Reading the substitutions in a minibinder against a Bacillales DUF4440 protein

The starting design is a 69-residue helical minibinder that lays its third and fourth helices and its C-terminal residue against a DUF4440 domain-containing protein from Bacillales.

Target sequence: MSSVVDTKLKEQILMLEKQLMHYRKDDFEKILADHYVEFGSSGMKYDKTMQLSALDDETGLHKIPYNITDFTIKQLAPNIVHSTYCTTTMASGKKSLRSSIWLLHETQWKMYFHQGTPTM

Starting binder: GEEELKEVEKIKDVDELVEKYKKAMREKNAKLANRIIHTAARVNEERGDDPEIEYLVYLLSEELLDFLF

Here is the predicted structure of the unmutated complex.
Amino acid sequence: MSSVVDTKLKEQILMLEKQLMHYRKDDFEKILADHYVEFGSSGMKYDKTMQLSALDDETGLHKIPYNITDFTIKQLAPNIVHSTYCTTTMASGKKSLRSSIWLLHETQWKMYFHQGTPTM
Amino acid sequence: GEEELKEVEKIKDVDELVEKYKKAMREKNAKLANRIIHTAARVNEERGDDPEIEYLVYLLSEELLDFLF
């Protein structure tokens, strides 16, 4: 059924989004597309090389308790997924709207683009 | 550089770590800022997990996350 397949794809993309939120260098290396571009919540533009250079070699960022809400995907083509969601950090309650473009490269989904936008 | 990363790991004063974190963020040095956050968390754990310091560490971590994304 297409709804069962869509549910599996949604869960797969969500898992990859959460894996990137550990901010481990190995995860970024594996999951980000080579030509990845990001517009950060700070207003800065990053590419894959810049993100890898910012991360600690041995650990990711210190864990941040957060919630993901309104997680939705739309498959724009057999090899293209657009995800949108909201993150709320538990300590400050800060919210951000997020959008990612995923490309299927052989058998692996890779994040091609990500944008975070602060919100209420 | 790597020497500065190693030097912040030796700091045991949370207030000094917070000051150095703020400087690292002004200089857009996310790697150093992250190392300082991990150091502050470790220092707090070694001294009995003060919940006010734990909350502060989460707030600094959230600020760094916003800087990166």

Every structure and every gain or loss in binding below is computed, and none has been checked by experiment. Each variant is compared with the parent sequence, meaning the best design up to that point.

The first variant is A30I, Y55V and E62S. Binder Ala30 grazes target Ala54, Tyr55 rests on target Ala91, and Glu62 hydrogen-bonds to target Thr89, Ala91 and Ser92. The set is predicted to be harmless but no better, so it is not kept. Val55 loses contact and Ser62 makes none of those bonds, though new packing on target Thr59 and His62 may compensate.

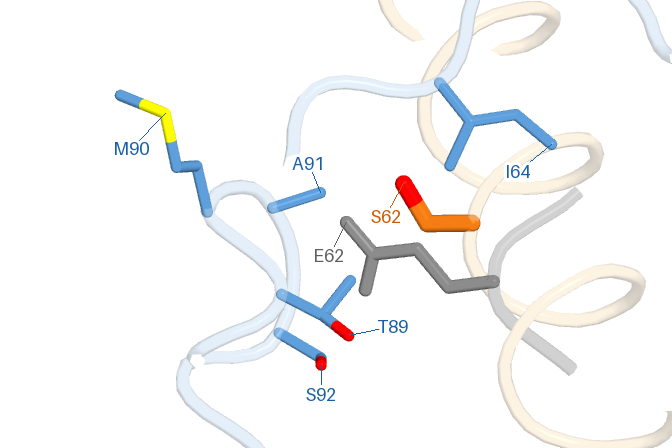
E62S beside target Thr89, Ala91 and Ser92, with the old side chain gray, the new one orange and target residues blue. Only one of the repeated predictions is pictured each time, with dashes for its possible hydrogen bonds; the text follows the consensus of the predictions, so the two can differ.

N34L, R35W and F69R replace an asparagine bonded to the backbone of target Gly60, an arginine paired with target Asp56, and a phenylalanine lying against target Tyr23, Phe28, Glu38 and His114. This variant is expected to be a weaker binder. It cannot be placed reliably, so contacts offer no explanation.

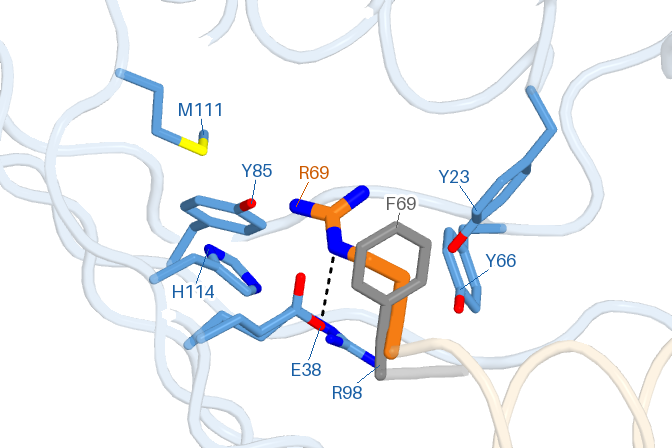
F69R near target Tyr23, Glu38, Arg98 and His114.

L64F and F69V alter the leucine on target Leu61 and that same terminal ring. The predicted effect is neutral, and the parent sequence stays. Binder Phe64 still meets target Leu61, but the binder shifts and Val69 settles on target Tyr46. Repositioning may offset the loss of the ring.

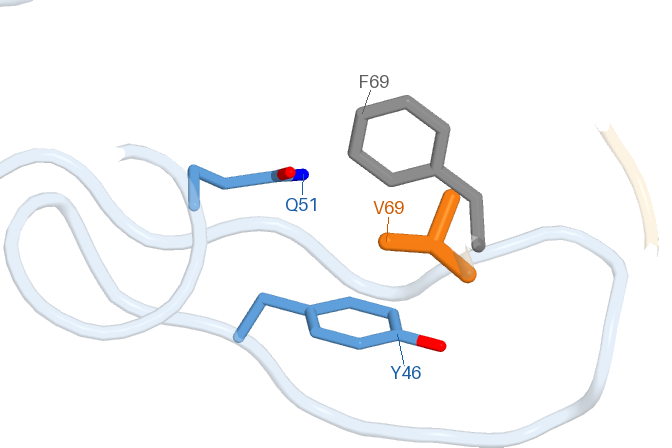
F69V with target Tyr46 and Gln51, the old binder overlaid on the new pose.

E62Q and D66W remove two binder acids, one bonded to the target loop around Ser92 and one salt-bridged to target Lys94. Together they are predicted to be harmful. No dependable bound structure emerges to show why.

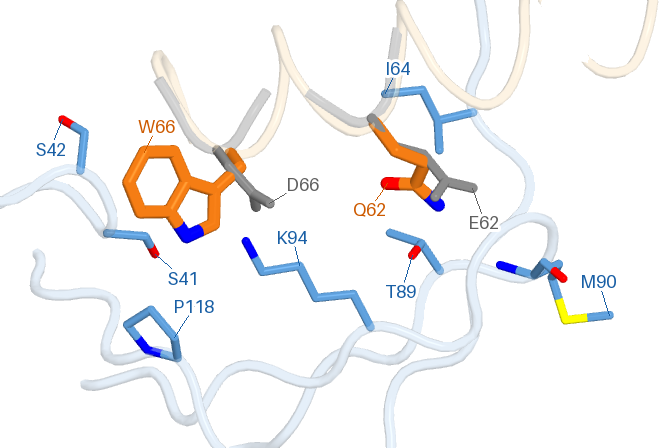
D66W and E62Q overlaid on the earlier pose, near target Ser41, Thr89 and Lys94.

Next come I37L, Y58L and L65N. The old isoleucine and tyrosine both touch target His62, and the leucine sits on target Tyr23 and Ile64. Predicted binding is about unchanged, and the set is dropped. The new leucines only brush the target, while binder Asn65 hydrogen-bonds to target Tyr23 and Tyr66. Those partners may be what makes a polar residue tolerable here.

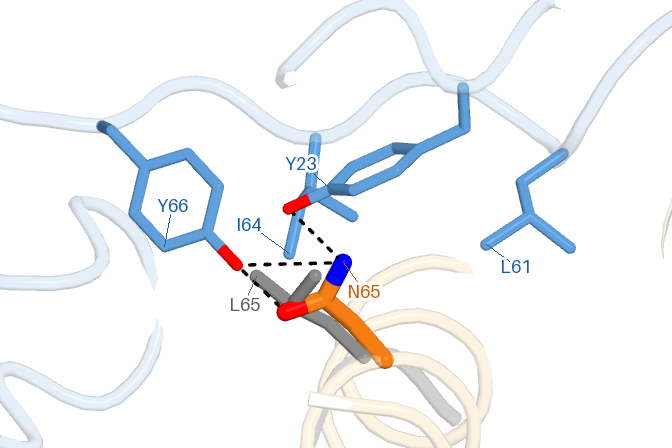
L65N among target Tyr23, Leu61, Ile64 and Tyr66.

I37V and Y58N revisit the two binder residues on target His62, the tyrosine also reaching target Pro65. The pair is predicted to be helpful and enters the parent sequence. Binder Val37 keeps its contact, while Asn58 merely skims target Ala91. Elsewhere, binder Glu62 gains a bond to the backbone of target Met90, and the Leu68 backbone gains one to target Tyr23. Smaller side chains may let helix 4 settle differently, though neither substitution can be credited alone.

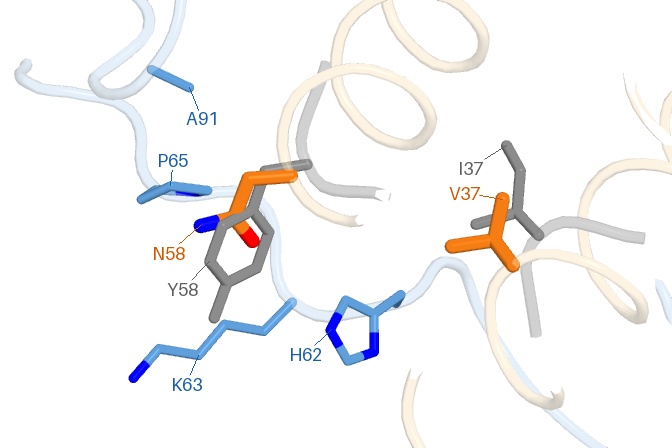
Y58N and I37V with target His62, Lys63, Pro65 and Ala91.

L68H and F69Y change the binder's tip, where the leucine leans on target Tyr23 and the phenylalanine now contacts target Met21, Tyr23, Tyr66, Arg98 and His114. A stronger binder is expected, and both are carried forward. Binder His68 adds a hydrogen bond to target Tyr46, and Tyr69 lies against target Phe28, Glu38 and His114. Rings with polar groups plausibly suit this mix of aromatic and charged neighbors.

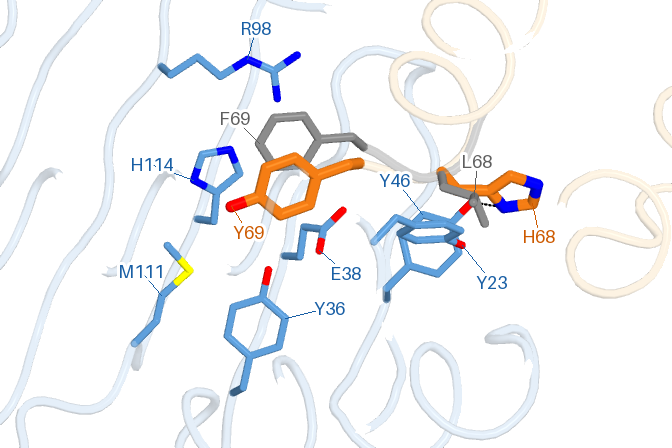
F69Y and L68H with target Tyr23, Glu38, Tyr46 and His114.

N34H, E54Y and S61V replace residues that respectively touch target Asp56, pair with target Lys63 and rest on target Leu61. The combination is predicted to be very harmful. Losing the salt bridge could contribute, but with no trustworthy pose that is a guess.

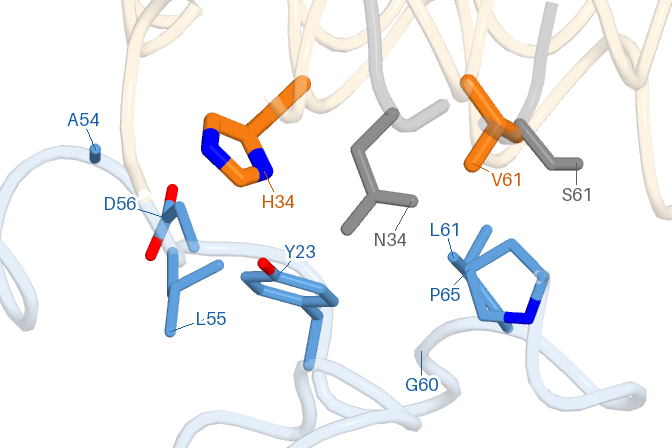
N34H and S61V near target Leu55, Asp56, Gly60 and Leu61.

In K31N, H38N and L65Y, the old lysine contacts target Ala54 and Leu55, the histidine meets target Thr59, and the leucine nestles among target Met21, Tyr23, Leu61, Pro65 and Tyr66. This is expected to be a much weaker binder. Binder Asn31 moves to target Asp56 and Asn38 bonds to the target backbone, while Tyr65 retains only target Tyr23 and Leu61. Its hydroxyl may fit poorly, although the helix 3 changes could also be responsible.

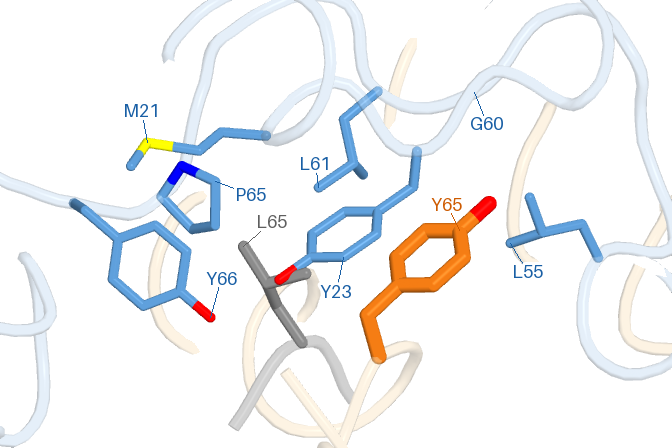
L65Y among target Met21, Tyr23, Leu61, Pro65 and Tyr66.

E62F and Y69I put hydrophobic residues in place of the glutamate bonded to target Met90, Ala91 and Ser92 and the tyrosine on target Phe28, Glu38 and His114. The predicted harm is large, and the binder's placement becomes uncertain. A bulky nonpolar ring may be a poor partner for that loop's backbone groups.

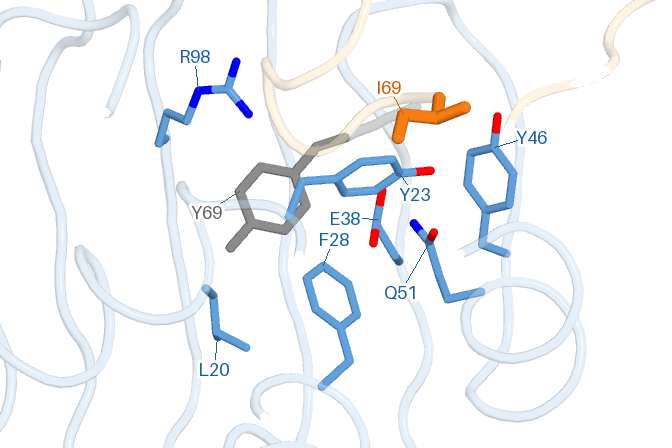
Y69I overlaid on the earlier pose, near target Tyr23, Phe28 and Glu38.

R47Q, L65F and H68L change an arginine with no lasting target contact, the leucine beside target Met21 and Leu61, and the histidine bonded to target Tyr46. The trio is predicted to be helpful, and this becomes the parent sequence. Binder Gln47 stays off the interface, Phe65 spans target Met21, Leu61, Ile64, Thr89 and Arg98, and the restored Leu68 covers target Tyr23 and Leu55. The phenyl ring probably fills this largely hydrophobic patch well, and the histidine's bond appears dispensable.

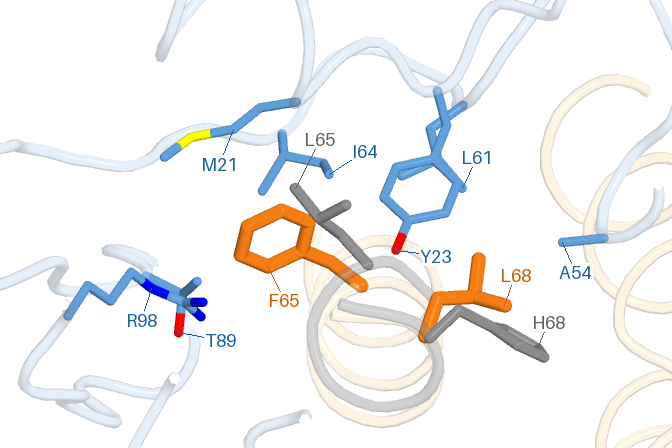
L65F and H68L with target Met21, Tyr23, Leu61, Ile64 and Arg98.

F65W and Y69R enlarge that ring and replace a tyrosine that now hydrogen-bonds to target His114 and lies against target Arg98. Weaker binding is expected. Binder Trp65 keeps the old contacts and adds others, while Arg69 forms a salt bridge with target Glu38 but also approaches target Arg98. Repulsion between the arginines may outweigh the gains.

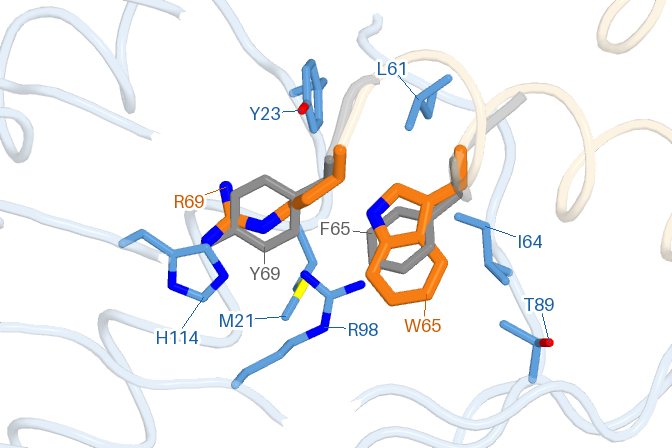
Y69R and F65W with target Met21, Tyr23, Arg98 and His114.

E62K and F65S reverse the charge facing target Met90 through Ser92 and remove the ring on target Met21, Leu61 and Ile64. This is predicted to be severely harmful, and no credible pose results. Lysine's side chain cannot accept hydrogen bonds and serine covers little surface, so either could contribute.

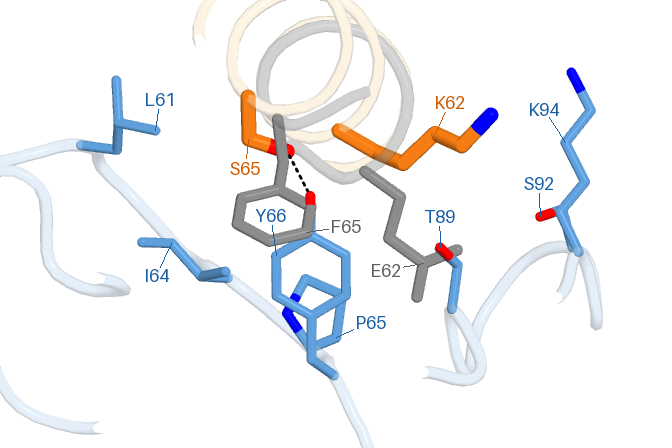
E62K and F65S near target Leu61, Ile64, Thr89 and Ser92.

F67S and Y69F alter a phenylalanine whose backbone bonds to target Ser42 and Tyr46 and the tyrosine bonded to target His114. The variant is expected to be a far weaker binder. Binder Ser67 keeps the backbone bonds, but the pose shifts and Phe69 loses target His114 and Ser41. Since phenylalanine served at 69 earlier, the missing hydroxyl may be only part of the cause, and the ring at 67 might help position the tip.

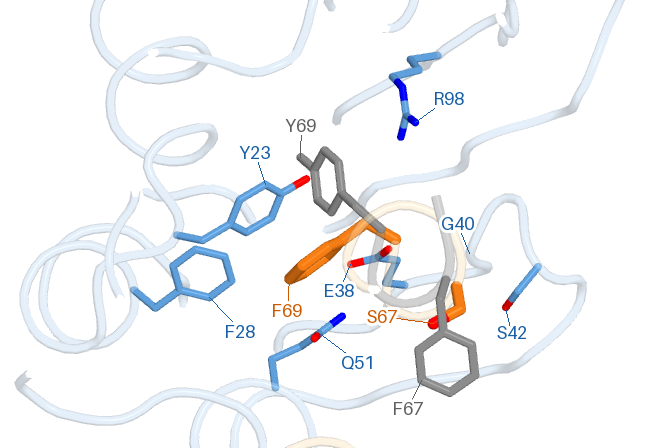
Y69F and F67S with target Tyr23, Phe28, Ser42, Gln51 and Arg98.

D66Y, L68W and Y69K replace an aspartate whose backbone bonds to target Ser41, the leucine on target Tyr23 and Leu55, and the tyrosine by target Glu38 and His114. They are predicted to be harmful. Both new aromatics make broader contact, while binder Lys69 loses the hydrogen bond to target His114. The extra surface apparently does not repay what is lost.

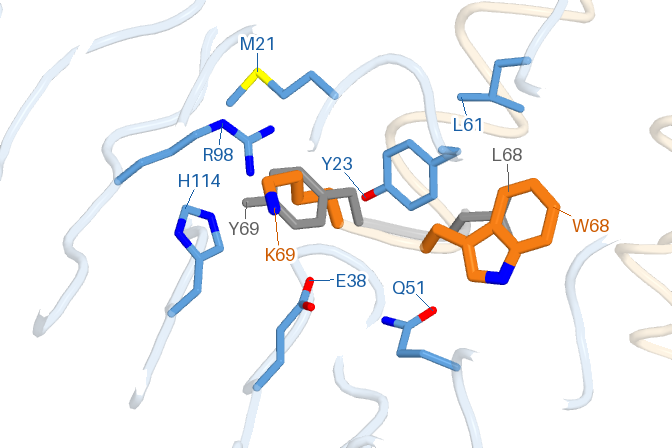
Y69K and L68W with target Tyr23, Glu38, Leu61, Arg98 and His114.

V37S, L68K and Y69W change the valine on target His62 and those same two tip residues around target Tyr23. Much weaker binding is predicted, with no reliable structure to inspect. Lost hydrophobic packing and crowding by tryptophan are both possible reasons.

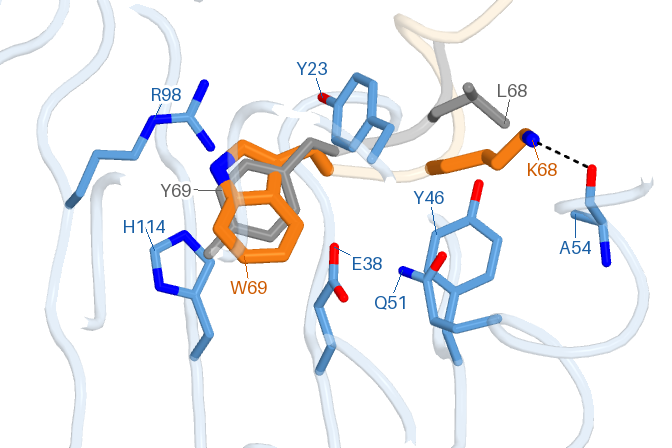
Y69W and L68K near target Tyr23, Glu38, Tyr46 and His114.

The best design overall carries I37V, R47Q, Y58N, L65F and F69Y, with position 68 back at leucine. It is expected to be a far stronger binder than the start, and its interface is modelled with confidence.

Final binder: GEEELKEVEKIKDVDELVEKYKKAMREKNAKLANRIVHTAARVNEEQGDDPEIEYLVNLLSEELFDFLY

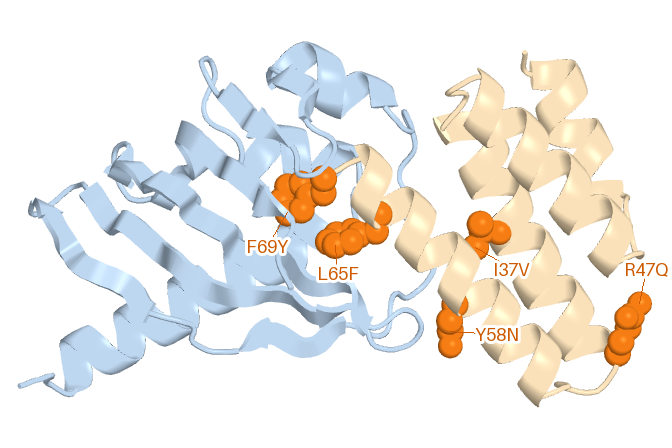
The final complex, with the target pale blue, the binder pale orange and side chains that differ from the start as orange spheres.

The predictions favor an interface carried by the end of binder helix 4 and its tip, though no substitution is tested alone. They favor phenylalanine at 65 against target Met21, Leu61 and Ile64, leucine or histidine at 68 on target Tyr23, and tyrosine at 69, which packs while hydrogen-bonding to target His114. The binder's backbone from 66 to 69 supplies further bonds, and its Phe67 is best retained. Glutamate at 62 suits the target's Met90 to Ser92 loop: a variant with serine there is tolerated, but those with glutamine, phenylalanine or lysine all lose a reliable pose.

Around target Gly60 to Pro65, the predictions favor keeping binder Asn34 and His38 as backbone partners, with compact side chains at 37 and 58. They disfavor combinations that put positive charge at 62, 68 or 69, or tryptophan at 65, 66, 68 or 69, even when the modelled contacts become more extensive.